Side-chain swaps in an antibody Fv modelled against a tail fiber assembly protein

The starting design was an antibody Fv whose heavy and light chain loops lay across a helix of the target, a tail fiber assembly protein, and against a loop near its C-terminus. Every structure and outcome described here was predicted by computation, and none was measured.

Target sequence: MSTLYAVIENGVVVNTIVYDGEAELDIFDNQQLVSISDTAAVSPGIGWLYSNGEFIAPPEPERQHEELVAEAEQIKQSLIDSSLASIDLIQLKLRAGRKLTPEETTRLNAVLDYVDAVSAVDTDAAPNIDWPEFPAAK

Starting design: VH: EVQLVESGAEVKKPGSSVKVSCKASGGTFFIVVISWVRQAPGQGLEWMGRILTLIGRTRYAQKFQGRVTITADESTSTAYMELSSLRSEDTAVYYCARGKGGLSPRGFKYWGQGTTVTVSS VL: QSALTQPASVSGSLGQSVTISCTGTSSDVYDMDRFSWYQQHPGKAPNLMIYDSNRASGVSNRFSGSKSGNTASLTISGLQAEDEADYYCSSLIGIFNVVFGGGTKLTVL

In silico complex, binder last:
């Protein structure tokens, strides 16, 4: 009974063949033949990696996108948190009922506007995101 | 206008480390992206990694993962790139670069003058 | 390692036009609308020419960028001797992460 084999070259699947295990094969010396189990959960194809007895799928586009979205969310949250932290003293003054200077009021409003803009970022558009610039606003 | 000024040329032995500085002026260093790009003699441009300043978030090209460290010092408006376990293949000009806007994905408008690193025994 | 393919060289005569291609092998994750082009003369840092098919500030209108599918093109019209340089495309491949093409040497005949 013939079974499916992967032809491996430099750790990469370069072909798949049906082979009975007995016939002479025309493969190069730098190639390796590895059987593909008919009970395996994976079906390796051309372009897959082979390392330490395992077939490794190339990254799928959707998995890469999910990773980019996750990174974009982390950046979004970091921008919000760092911007709010930059006005911690102003926030304390407000809670204490103290009057802000005009400069402090301008900075407070600039940070709040920035946080609003960053909060509206659609991270599902990653990596194609136009991040709001922190204004040199006055 | 933004200017990026890098540290001077370096001659290094294999197995050592190099740390290149990139001082920014003429713009904000608050929440900006600084990238590092190298170019071996007669070769093309190669992106090494970047840092988002203040926050300190980094990403490195896979080829350099484990050997490169990018940092920033907001108090001096200076970014740093350190490359360890140097080999002769690391002989190159090292550039820092950033976009026109600090968070712009729209290409690198501003470049340092380049730092020549020579790795030889 | 480069996901962007450029011809190694192109040539053109003074006054003619030349087009340099940059083709991505990218998935949906790469933003093919975010191509940039750089000109580099020997011993100099790269100079941004084109971003997102727009000319960078101060760049001659003899330079134009376009894209179709996963291929970006840099067109240089009215070739001048000063246009002889290396040209690189780049694309956004992550959150502030980029890749460069291998570069194209332009020779002006």
């Amino acid at each position: 009974m013939s079974t499916l084999y992967a032809v491996i070259e430099n750790g990469v699947v370069v072909n798949t063949i049906v082979y009975d295990g007995e016939a002479e094969l025309d493969i190069f010396d730098n190639q390796q033949l590895v059987s593909i189990s008919d009970t395996a959960a994976v079906s390796p194809g051309i372009g897959w990696l082979y390392s330490n007895g395992e077939f490794i799928a190339p990254p799928e586009p959707e998995r890469q996108h999910e990773e980019l979205v996750a990174e974009a969310e982390q950046i979004k949250q970091s921008l919000i948190d760092s911007s709010l932290a930059s006005i911690d003293l102003i926030q304390l003054k407000l809670r204490a009922g103290r009057k802000l200077t005009p400069e402090e009021t301008t900075r407070l409003n600039a940070v709040l506007d920035y946080v609003d803009a960053v909060s509206a970022v659609d991270t599902d558009a990653a990596p194609n995101i136009d991040w709001p610039e922190f204004p040199a606003a006055k | 206008e933004v200017q990026l000024v890098e540290s001077g040329a370096e001659v290094k032995k294999p197995g050592s480390s190099v740390k290149v500085s990139c001082k920014a002026s003429g713009g904000t260093f608050f929440i900006v992206v600084i990238s590092w790009v190298r170019q071996a003699p007669g070769q093309g441009l190669e992106w090494m990694g970047r840092i988002l300043t203040l926050i300190g978030r980094t990403r490195y090209a896979q080829k350099f993962q484990g050997r490169v460290t990018i940092t920033a010092d907001e108090s001096t408006s200076t970014a740093y790139m350190e490359l360890s376990s140097l080999r002769s293949e690391d002989t190159a000009v090292y550039y820092c670069a950033r976009g026109k806007g600090g968070l712009s994905p729209r290409g690198f408008k501003y470049w340092g003058q380049g730092t020549t690193v020579t790795v030889s025994s | 390692q480069s996901a962007l393919t450029q011809p190694a060289s192109v040539s053109g005569s003074l006054g003619q036009s030349v087009t340099i291609s940059c083709t991505g092998t990218s998935s949906d994750v790469y933003d093919m609308d975010r191509f940039s082009w750089y000109q580099q003369h020997p011993g100099k840092a790269p100079n941004l020419m084109i971003y997102d098919s727009n000319r960078a500030s101060g760049v001659s209108n003899r330079f134009s960028g376009s894209k179709s599918g996963n291929t970006a093109s840099l067109t240089i019209s009215g070739l001048q001797a000063e246009d002889e340089a290396d040209y690189y495309c780049s694309s956004l491949i992550g959150i502030f992460n980029v890749v460069f093409g291998g570069g194209t040497k332009l020779t002006v005949l």

Binder residues carry the prefix H: (heavy) or L: (light) and target residues carry none; numbering is sequential along each chain. On the helix, H:Arg50 and H:Arg59 formed salt bridges with Glu71, L:Ile95 lay against Glu71 and Ile75, and H:Ile31 and H:Ile55 met Leu79. On the loop, H:Arg106 and L:Arg34 paired with Asp130, H:Leu103 and L:Phe96 touched Trp131, and H:Phe30 rested on Phe134. The backbone of CDR-H3, the third heavy chain binding loop, hydrogen-bonded to Glu133. Each round was made from and compared with the best design so far, called the reference.

Round 1 swapped H:phenylalanine 30 to tyrosine in CDR-H1, and the variant ranked far worse. The original ring had rested on Phe134, whereas the variant could not be placed reliably. The added hydroxyl may be poorly accommodated there.

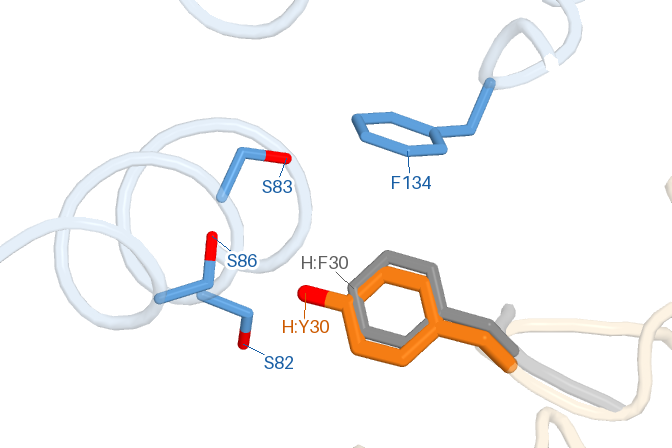
H:phenylalanine 30 to tyrosine, overlaid on the earlier pose near Ser82, Ser86 and Phe134, with the old side chain gray, the new orange and target residues blue. The close-ups each come from a single predicted structure, whose polar contacts are dashed; the discussion ignores those that don't recur across predictions.

Round 2 changed H:arginine 57 to asparagine in CDR-H2, which ranked better and became the reference. Arginine had leaned on Gln74, while asparagine only grazed Ile75. Elsewhere, H:Ile31 gained contact with Phe134 and L:Phe96 with Ile75. Removing a long, positive side chain from an arginine-rich loop may have helped the interface settle.

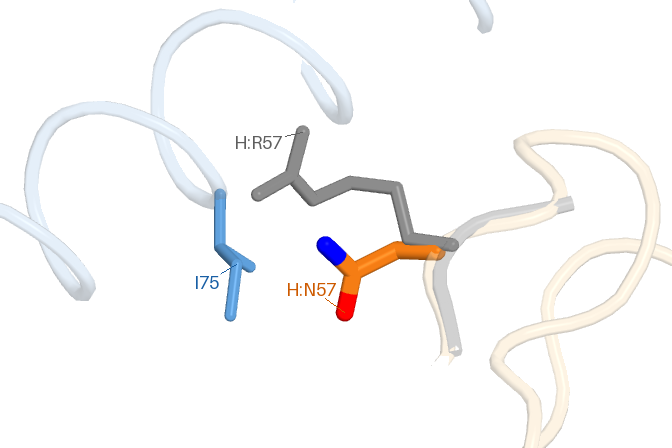
H:arginine 57 to asparagine beside Ile75, with the old binder overlaid on the new pose.

In round 3, H:leucine 103 to serine made the design far less likely to bind, by the model. This CDR-H3 leucine had spanned Leu79 and Trp131 while its backbone bonded to Glu133. No dependable pose emerged with serine, which is probably too small and polar to link those hydrophobic residues.

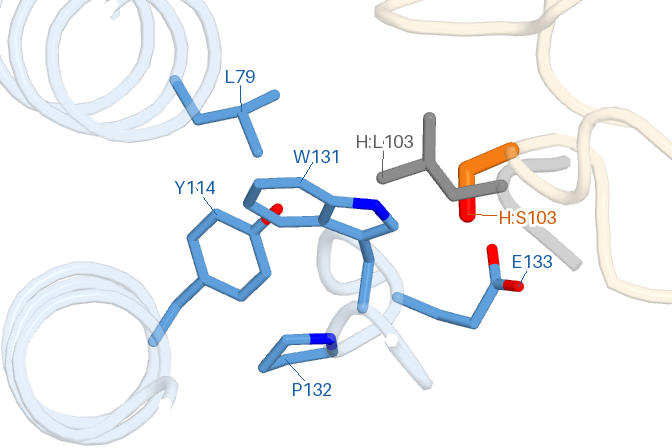
H:leucine 103 to serine, overlaid on the earlier pose near Leu79, Trp131 and Glu133.

Round 4 combined H:leucine 52 to isoleucine, H:asparagine 57 to aspartate and L:asparagine 97 to glutamate. The modelled interaction got stronger, and all three were carried forward. Both heavy chain positions went from brushing Ile75 to sitting against it, although L:Phe96 lost that contact. In CDR-L3, L:Glu97 formed a salt bridge with Arg63 where asparagine had lacked a steady partner. The gains apparently outweighed placing H:Asp57 near Glu71 and L:Glu97 near Glu60, but no swap can be credited alone.

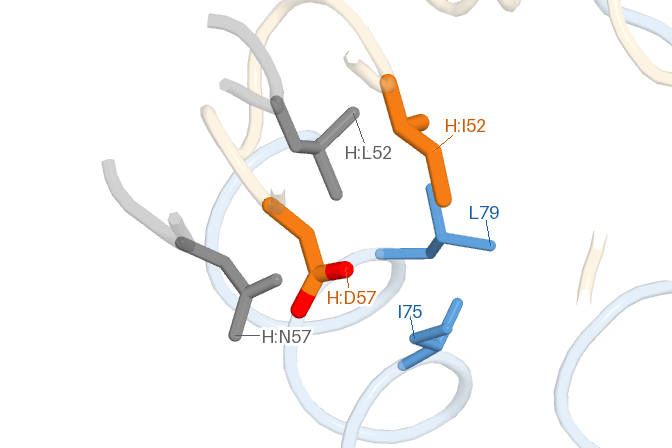
H:asparagine 57 to aspartate and H:leucine 52 to isoleucine, with Ile75 and Leu79.

Round 5 swapped L:aspartate 31 to tyrosine, L:glycine 94 to serine and L:phenylalanine 96 to tyrosine, and ranked far worse. L:Tyr31 traded a faint touch on Asn128 for contact with Pro127, which L:Leu92 lost. L:Ser94 hydrogen-bonded to Arg63, and L:Tyr96 stayed on Trp131. These contacts do not explain so large a drop.

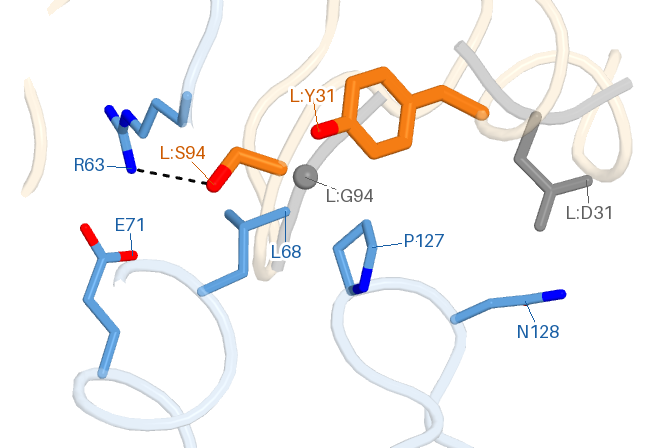
L:glycine 94 to serine and L:aspartate 31 to tyrosine, with Arg63, Leu68, Pro127 and Asn128.

Round 6 brought H:isoleucine 31 to leucine, L:aspartate 31 to tyrosine and L:glutamate 97 to aspartate. The set was predicted to be harmless but no improvement, so the reference stood. H:Leu31 met Leu79 and Phe134 instead of Tyr114, L:Tyr31 reached Glu62 and Leu68, and L:Asp97 kept the Arg63 bridge. Losses elsewhere, including H:Ile55 on Leu79, may have offset the gains. Evidently L:Tyr31 could be tolerated, at least in this combination.

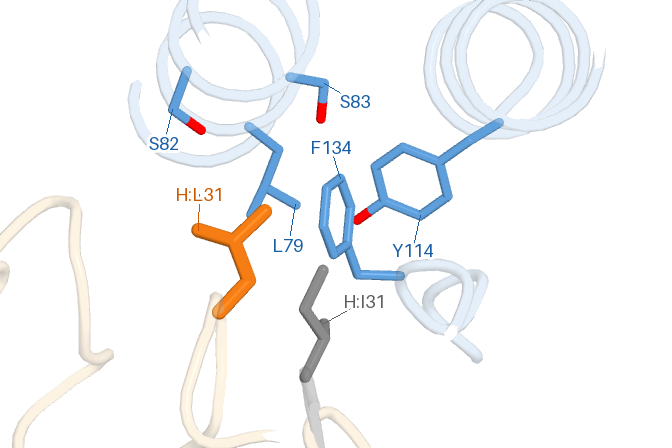
H:isoleucine 31 to leucine, with Leu79, Tyr114 and Phe134.

In round 7, H:leucine 54 to glycine was predicted to be helpful and entered the reference. Side-chain contact with Ser82 gave way to a backbone hydrogen bond, while H:Phe30 also reached Ser82 and H:Thr28 met Ala136. Removing the side chain plausibly let CDR-H2 approach the helix more closely.

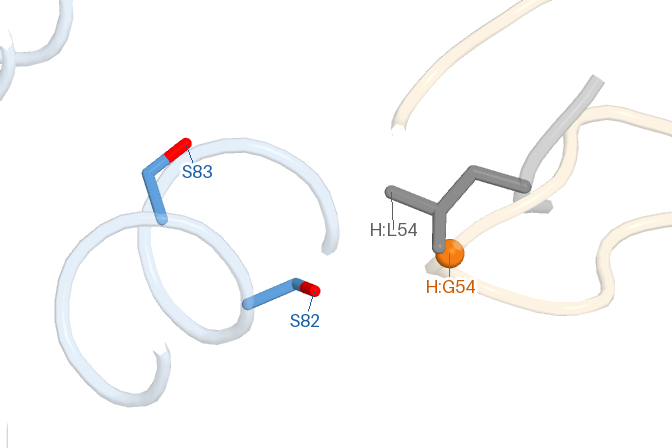
H:leucine 54 to glycine beside Ser82 and Ser83.

Round 8 changed H:leucine 103 to tyrosine, L:valine 29 to tyrosine and L:arginine 34 to serine, and the modelled interaction got much weaker. H:Tyr103 kept Trp131 but lost Leu79, and both it and H:Gly102 lost their backbone bonds to Glu133. In CDR-L1, L:Ser34 gave up the Asp130 salt bridge, while L:Tyr29 reached Glu62. Either the disturbed CDR-H3 or the missing charge pair could account for the decline.

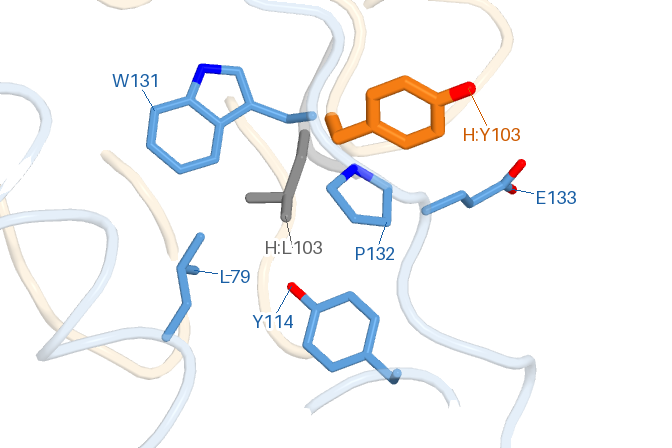
H:leucine 103 to tyrosine, with Leu79, Trp131 and Glu133.

Round 9 combined H:glycine 54 to serine, H:aspartate 57 to isoleucine and H:leucine 103 to asparagine, and ranked far worse. These positions had engaged Ser82, Ile75 and the Leu79 and Trp131 pair, respectively, but the variant's placement was uncertain. A polar replacement for H:Leu103 echoed round 3, though the other swaps may have contributed.

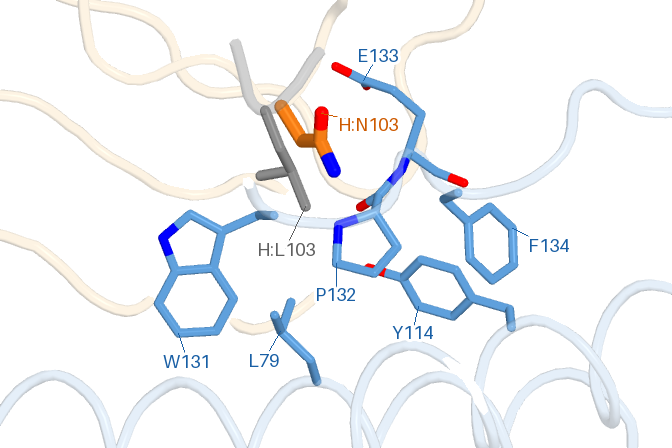
H:leucine 103 to asparagine, overlaid on the earlier pose near Leu79, Trp131 and Glu133.

With H:isoleucine 52 to threonine, H:glycine 102 to glutamate and L:phenylalanine 96 to isoleucine, round 10 gave a design far less likely to bind, by the model. The original residues had contacted Ile75, Glu133 and Trp131, respectively, and no trustworthy pose remained. Reduced hydrophobic surface and a new negative charge near Glu133 are both possible causes.

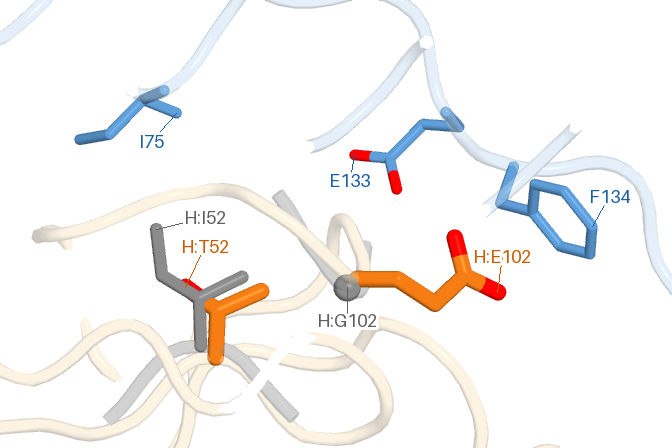
H:glycine 102 to glutamate and H:isoleucine 52 to threonine, overlaid on the earlier pose near Ile75, Glu133 and Phe134.

Round 11 swapped L:isoleucine 95 to tyrosine, which ranked worse. The ring retained Glu71, Ala72 and Ile75, reached Pro127, Ile129 and Trp131, and hydrogen-bonded to the Leu68 backbone. However, H:Ile52 and H:Asp57 both came off Ile75, suggesting that the larger residue gained its contacts at the heavy chain's expense.

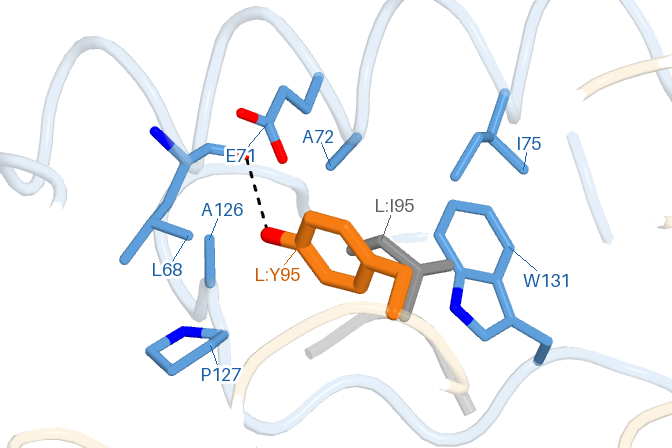
L:isoleucine 95 to tyrosine, with Leu68, Glu71, Ala72, Ile75 and Trp131.

In round 12, H:phenylalanine 30 to leucine weakened the modelled interaction. Leucine still met Phe134 but no longer Ser82 or Ser86. The bond from H:Gly54 to Ser82 and the contact of H:Thr28 with Ala136 also disappeared. The flat phenyl ring seemed better able to span helix and loop.

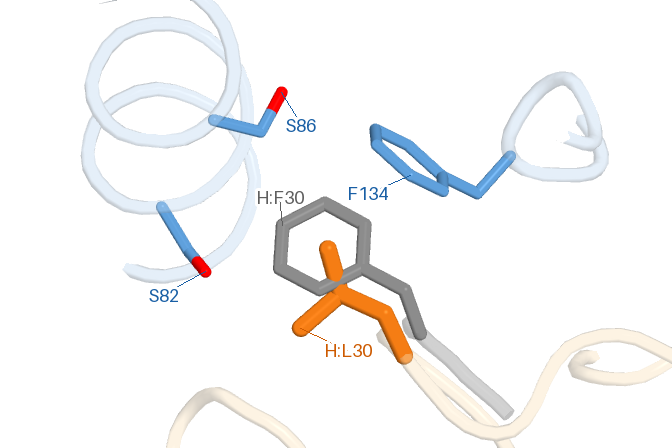
H:phenylalanine 30 to leucine, with Ser82, Ser86 and Phe134.

Round 13 joined H:phenylalanine 30 to serine, L:leucine 92 to phenylalanine and L:isoleucine 95 to phenylalanine, a set predicted to be very harmful. In the reference, these positions had covered Phe134, Pro127 and parts of the helix; the variant found no reliable placement. Losing one ring and crowding CDR-L3 with others may both have mattered.

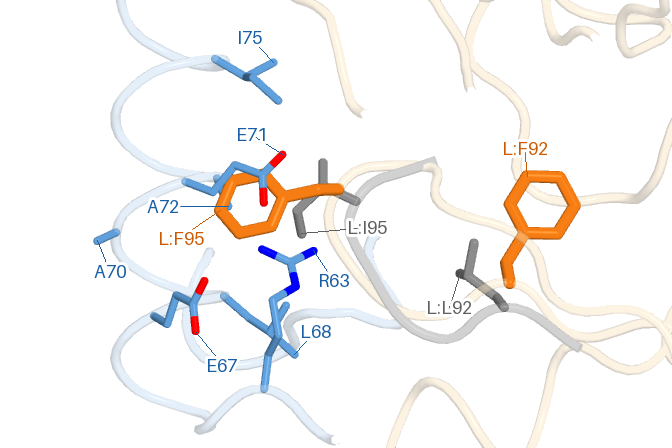
L:isoleucine 95 to phenylalanine and L:leucine 92 to phenylalanine, overlaid on the earlier pose near Leu68, Glu71 and Ile75.

Round 14 changed L:isoleucine 95 to leucine, which ranked about the same and was not kept. Leucine preserved the contacts with Glu71, Ala72 and Ile75 and added Leu68. An aliphatic side chain of the same size appeared to serve equally well.

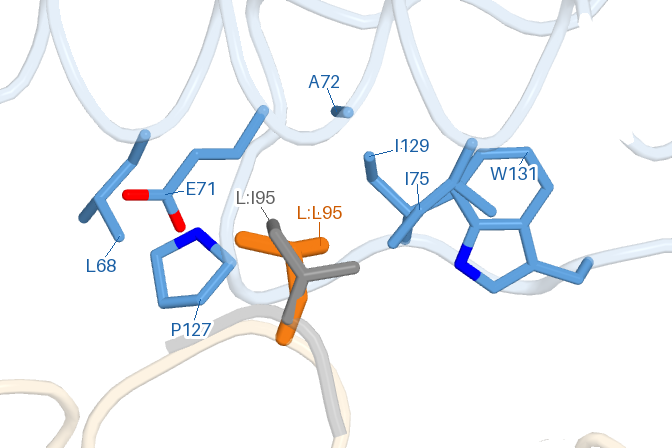
L:isoleucine 95 to leucine, with Leu68, Glu71, Ala72 and Ile75.

Round 15 swapped L:arginine 34 to tyrosine, L:isoleucine 95 to tyrosine and L:glutamate 97 to threonine, and the modelled interaction became much weaker. L:Tyr34 replaced the Asp130 salt bridge with a hydrogen bond, and L:Thr97 lost Arg63. L:Tyr95 again bonded to the Leu68 backbone as H:Ile52 left Ile75. The drop exceeded that for L:Tyr95 alone, suggesting that one or both salt bridges mattered.

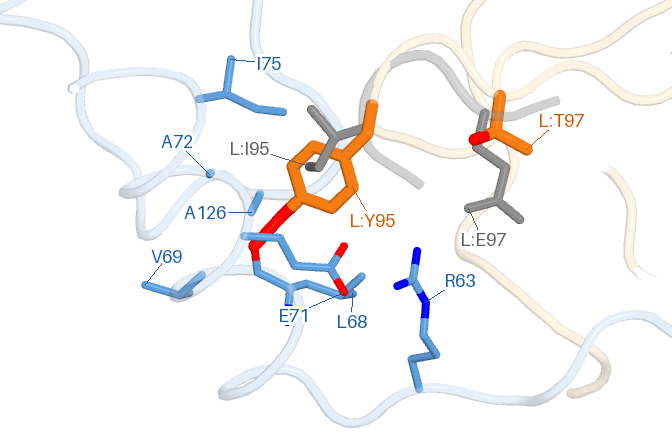
L:isoleucine 95 to tyrosine and L:glutamate 97 to threonine, with Arg63, Leu68, Glu71 and Ile75.

Round 16, comprising H:arginine 59 to phenylalanine, L:tyrosine 30 to phenylalanine and L:glutamate 97 to glutamine, ranked far worse. The binder shifted, and none of the new residues held a steady contact. The swaps removed salt bridges to Glu71 and Arg63, along with the packing of L:Tyr30 against Leu68 and Pro127. Together, these interactions may have helped orient the Fv.

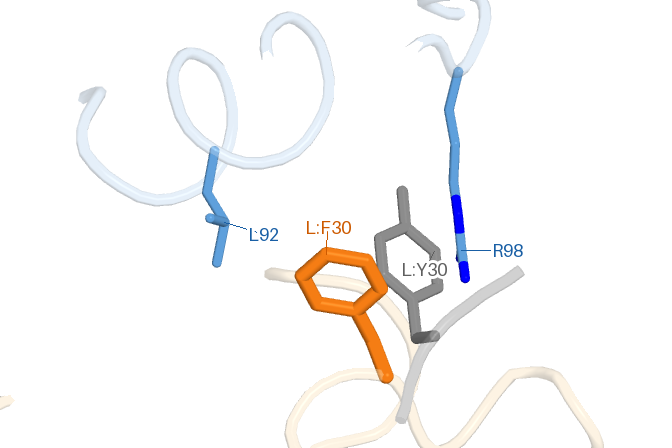
L:tyrosine 30 to phenylalanine near the target's Leu92 and Arg98, with the old binder overlaid on the new pose.

Round 17 changed H:aspartate 57 to tyrosine, H:glycine 102 to arginine and H:leucine 103 to glutamine, and was predicted to be strongly harmful. The Fv moved, leaving H:Tyr57 without a stable partner, while H:Arg102 and H:Gln103 merely skimmed Asp122 and Ser119. Added bulk and polarity probably dislodged CDR-H3 from Leu79, Trp131 and Glu133.

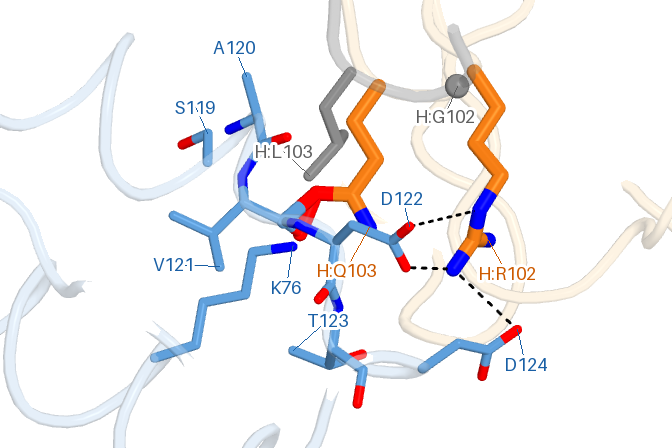
H:leucine 103 to glutamine and H:glycine 102 to arginine near Ser119 and Asp122, with the old binder overlaid on the new pose.

The best design overall was the reference set in round 7, which ranked far better than the start and had a confidently predicted interface. Its net swaps were H:leucine 52 to isoleucine, H:leucine 54 to glycine, H:arginine 57 to aspartate and L:asparagine 97 to glutamate.

Final design: VH: EVQLVESGAEVKKPGSSVKVSCKASGGTFFIVVISWVRQAPGQGLEWMGRIITGIGDTRYAQKFQGRVTITADESTSTAYMELSSLRSEDTAVYYCARGKGGLSPRGFKYWGQGTTVTVSS VL: QSALTQPASVSGSLGQSVTISCTGTSSDVYDMDRFSWYQQHPGKAPNLMIYDSNRASGVSNRFSGSKSGNTASLTISGLQAEDEADYYCSSLIGIFEVVFGGGTKLTVL

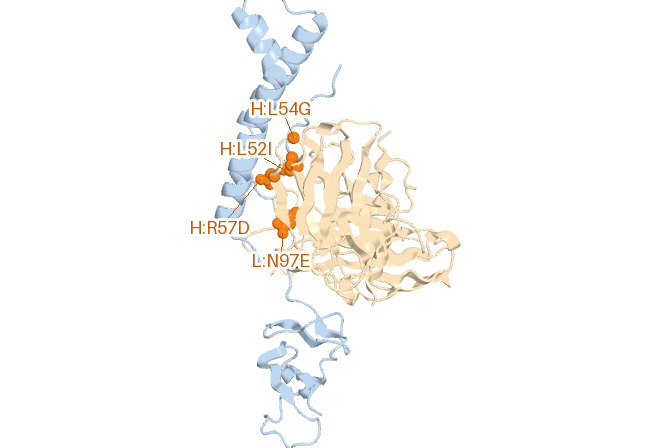
The whole final complex, with the target pale blue, the binder pale orange and side chains that differ from the start as orange spheres.

Against this target, the predictions favor well-fitted hydrophobic side chains along the helix and the C-terminal loop. Single swaps support leucine at H:103 across Leu79 and Trp131, phenylalanine at H:30 against Ser82, Ser86 and Phe134, and isoleucine or leucine at L:95 against Ala72 and Ile75. In CDR-H2, they favor glycine at H:54 and a short polar residue over arginine at H:57. Evidence from combined swaps is less direct, but it supports isoleucine at H:52, phenylalanine at L:96, glycine at H:102 beside Glu133, and complementary charges: arginine at L:34 for Asp130, arginine at H:59 for Glu71 and an acidic residue at L:97 for Arg63. The predictions disfavor polar residues at H:103, tyrosine or smaller residues at H:30, aromatic bulk at L:95, and combinations that give up the salt bridges or the backbone bonds to Glu133.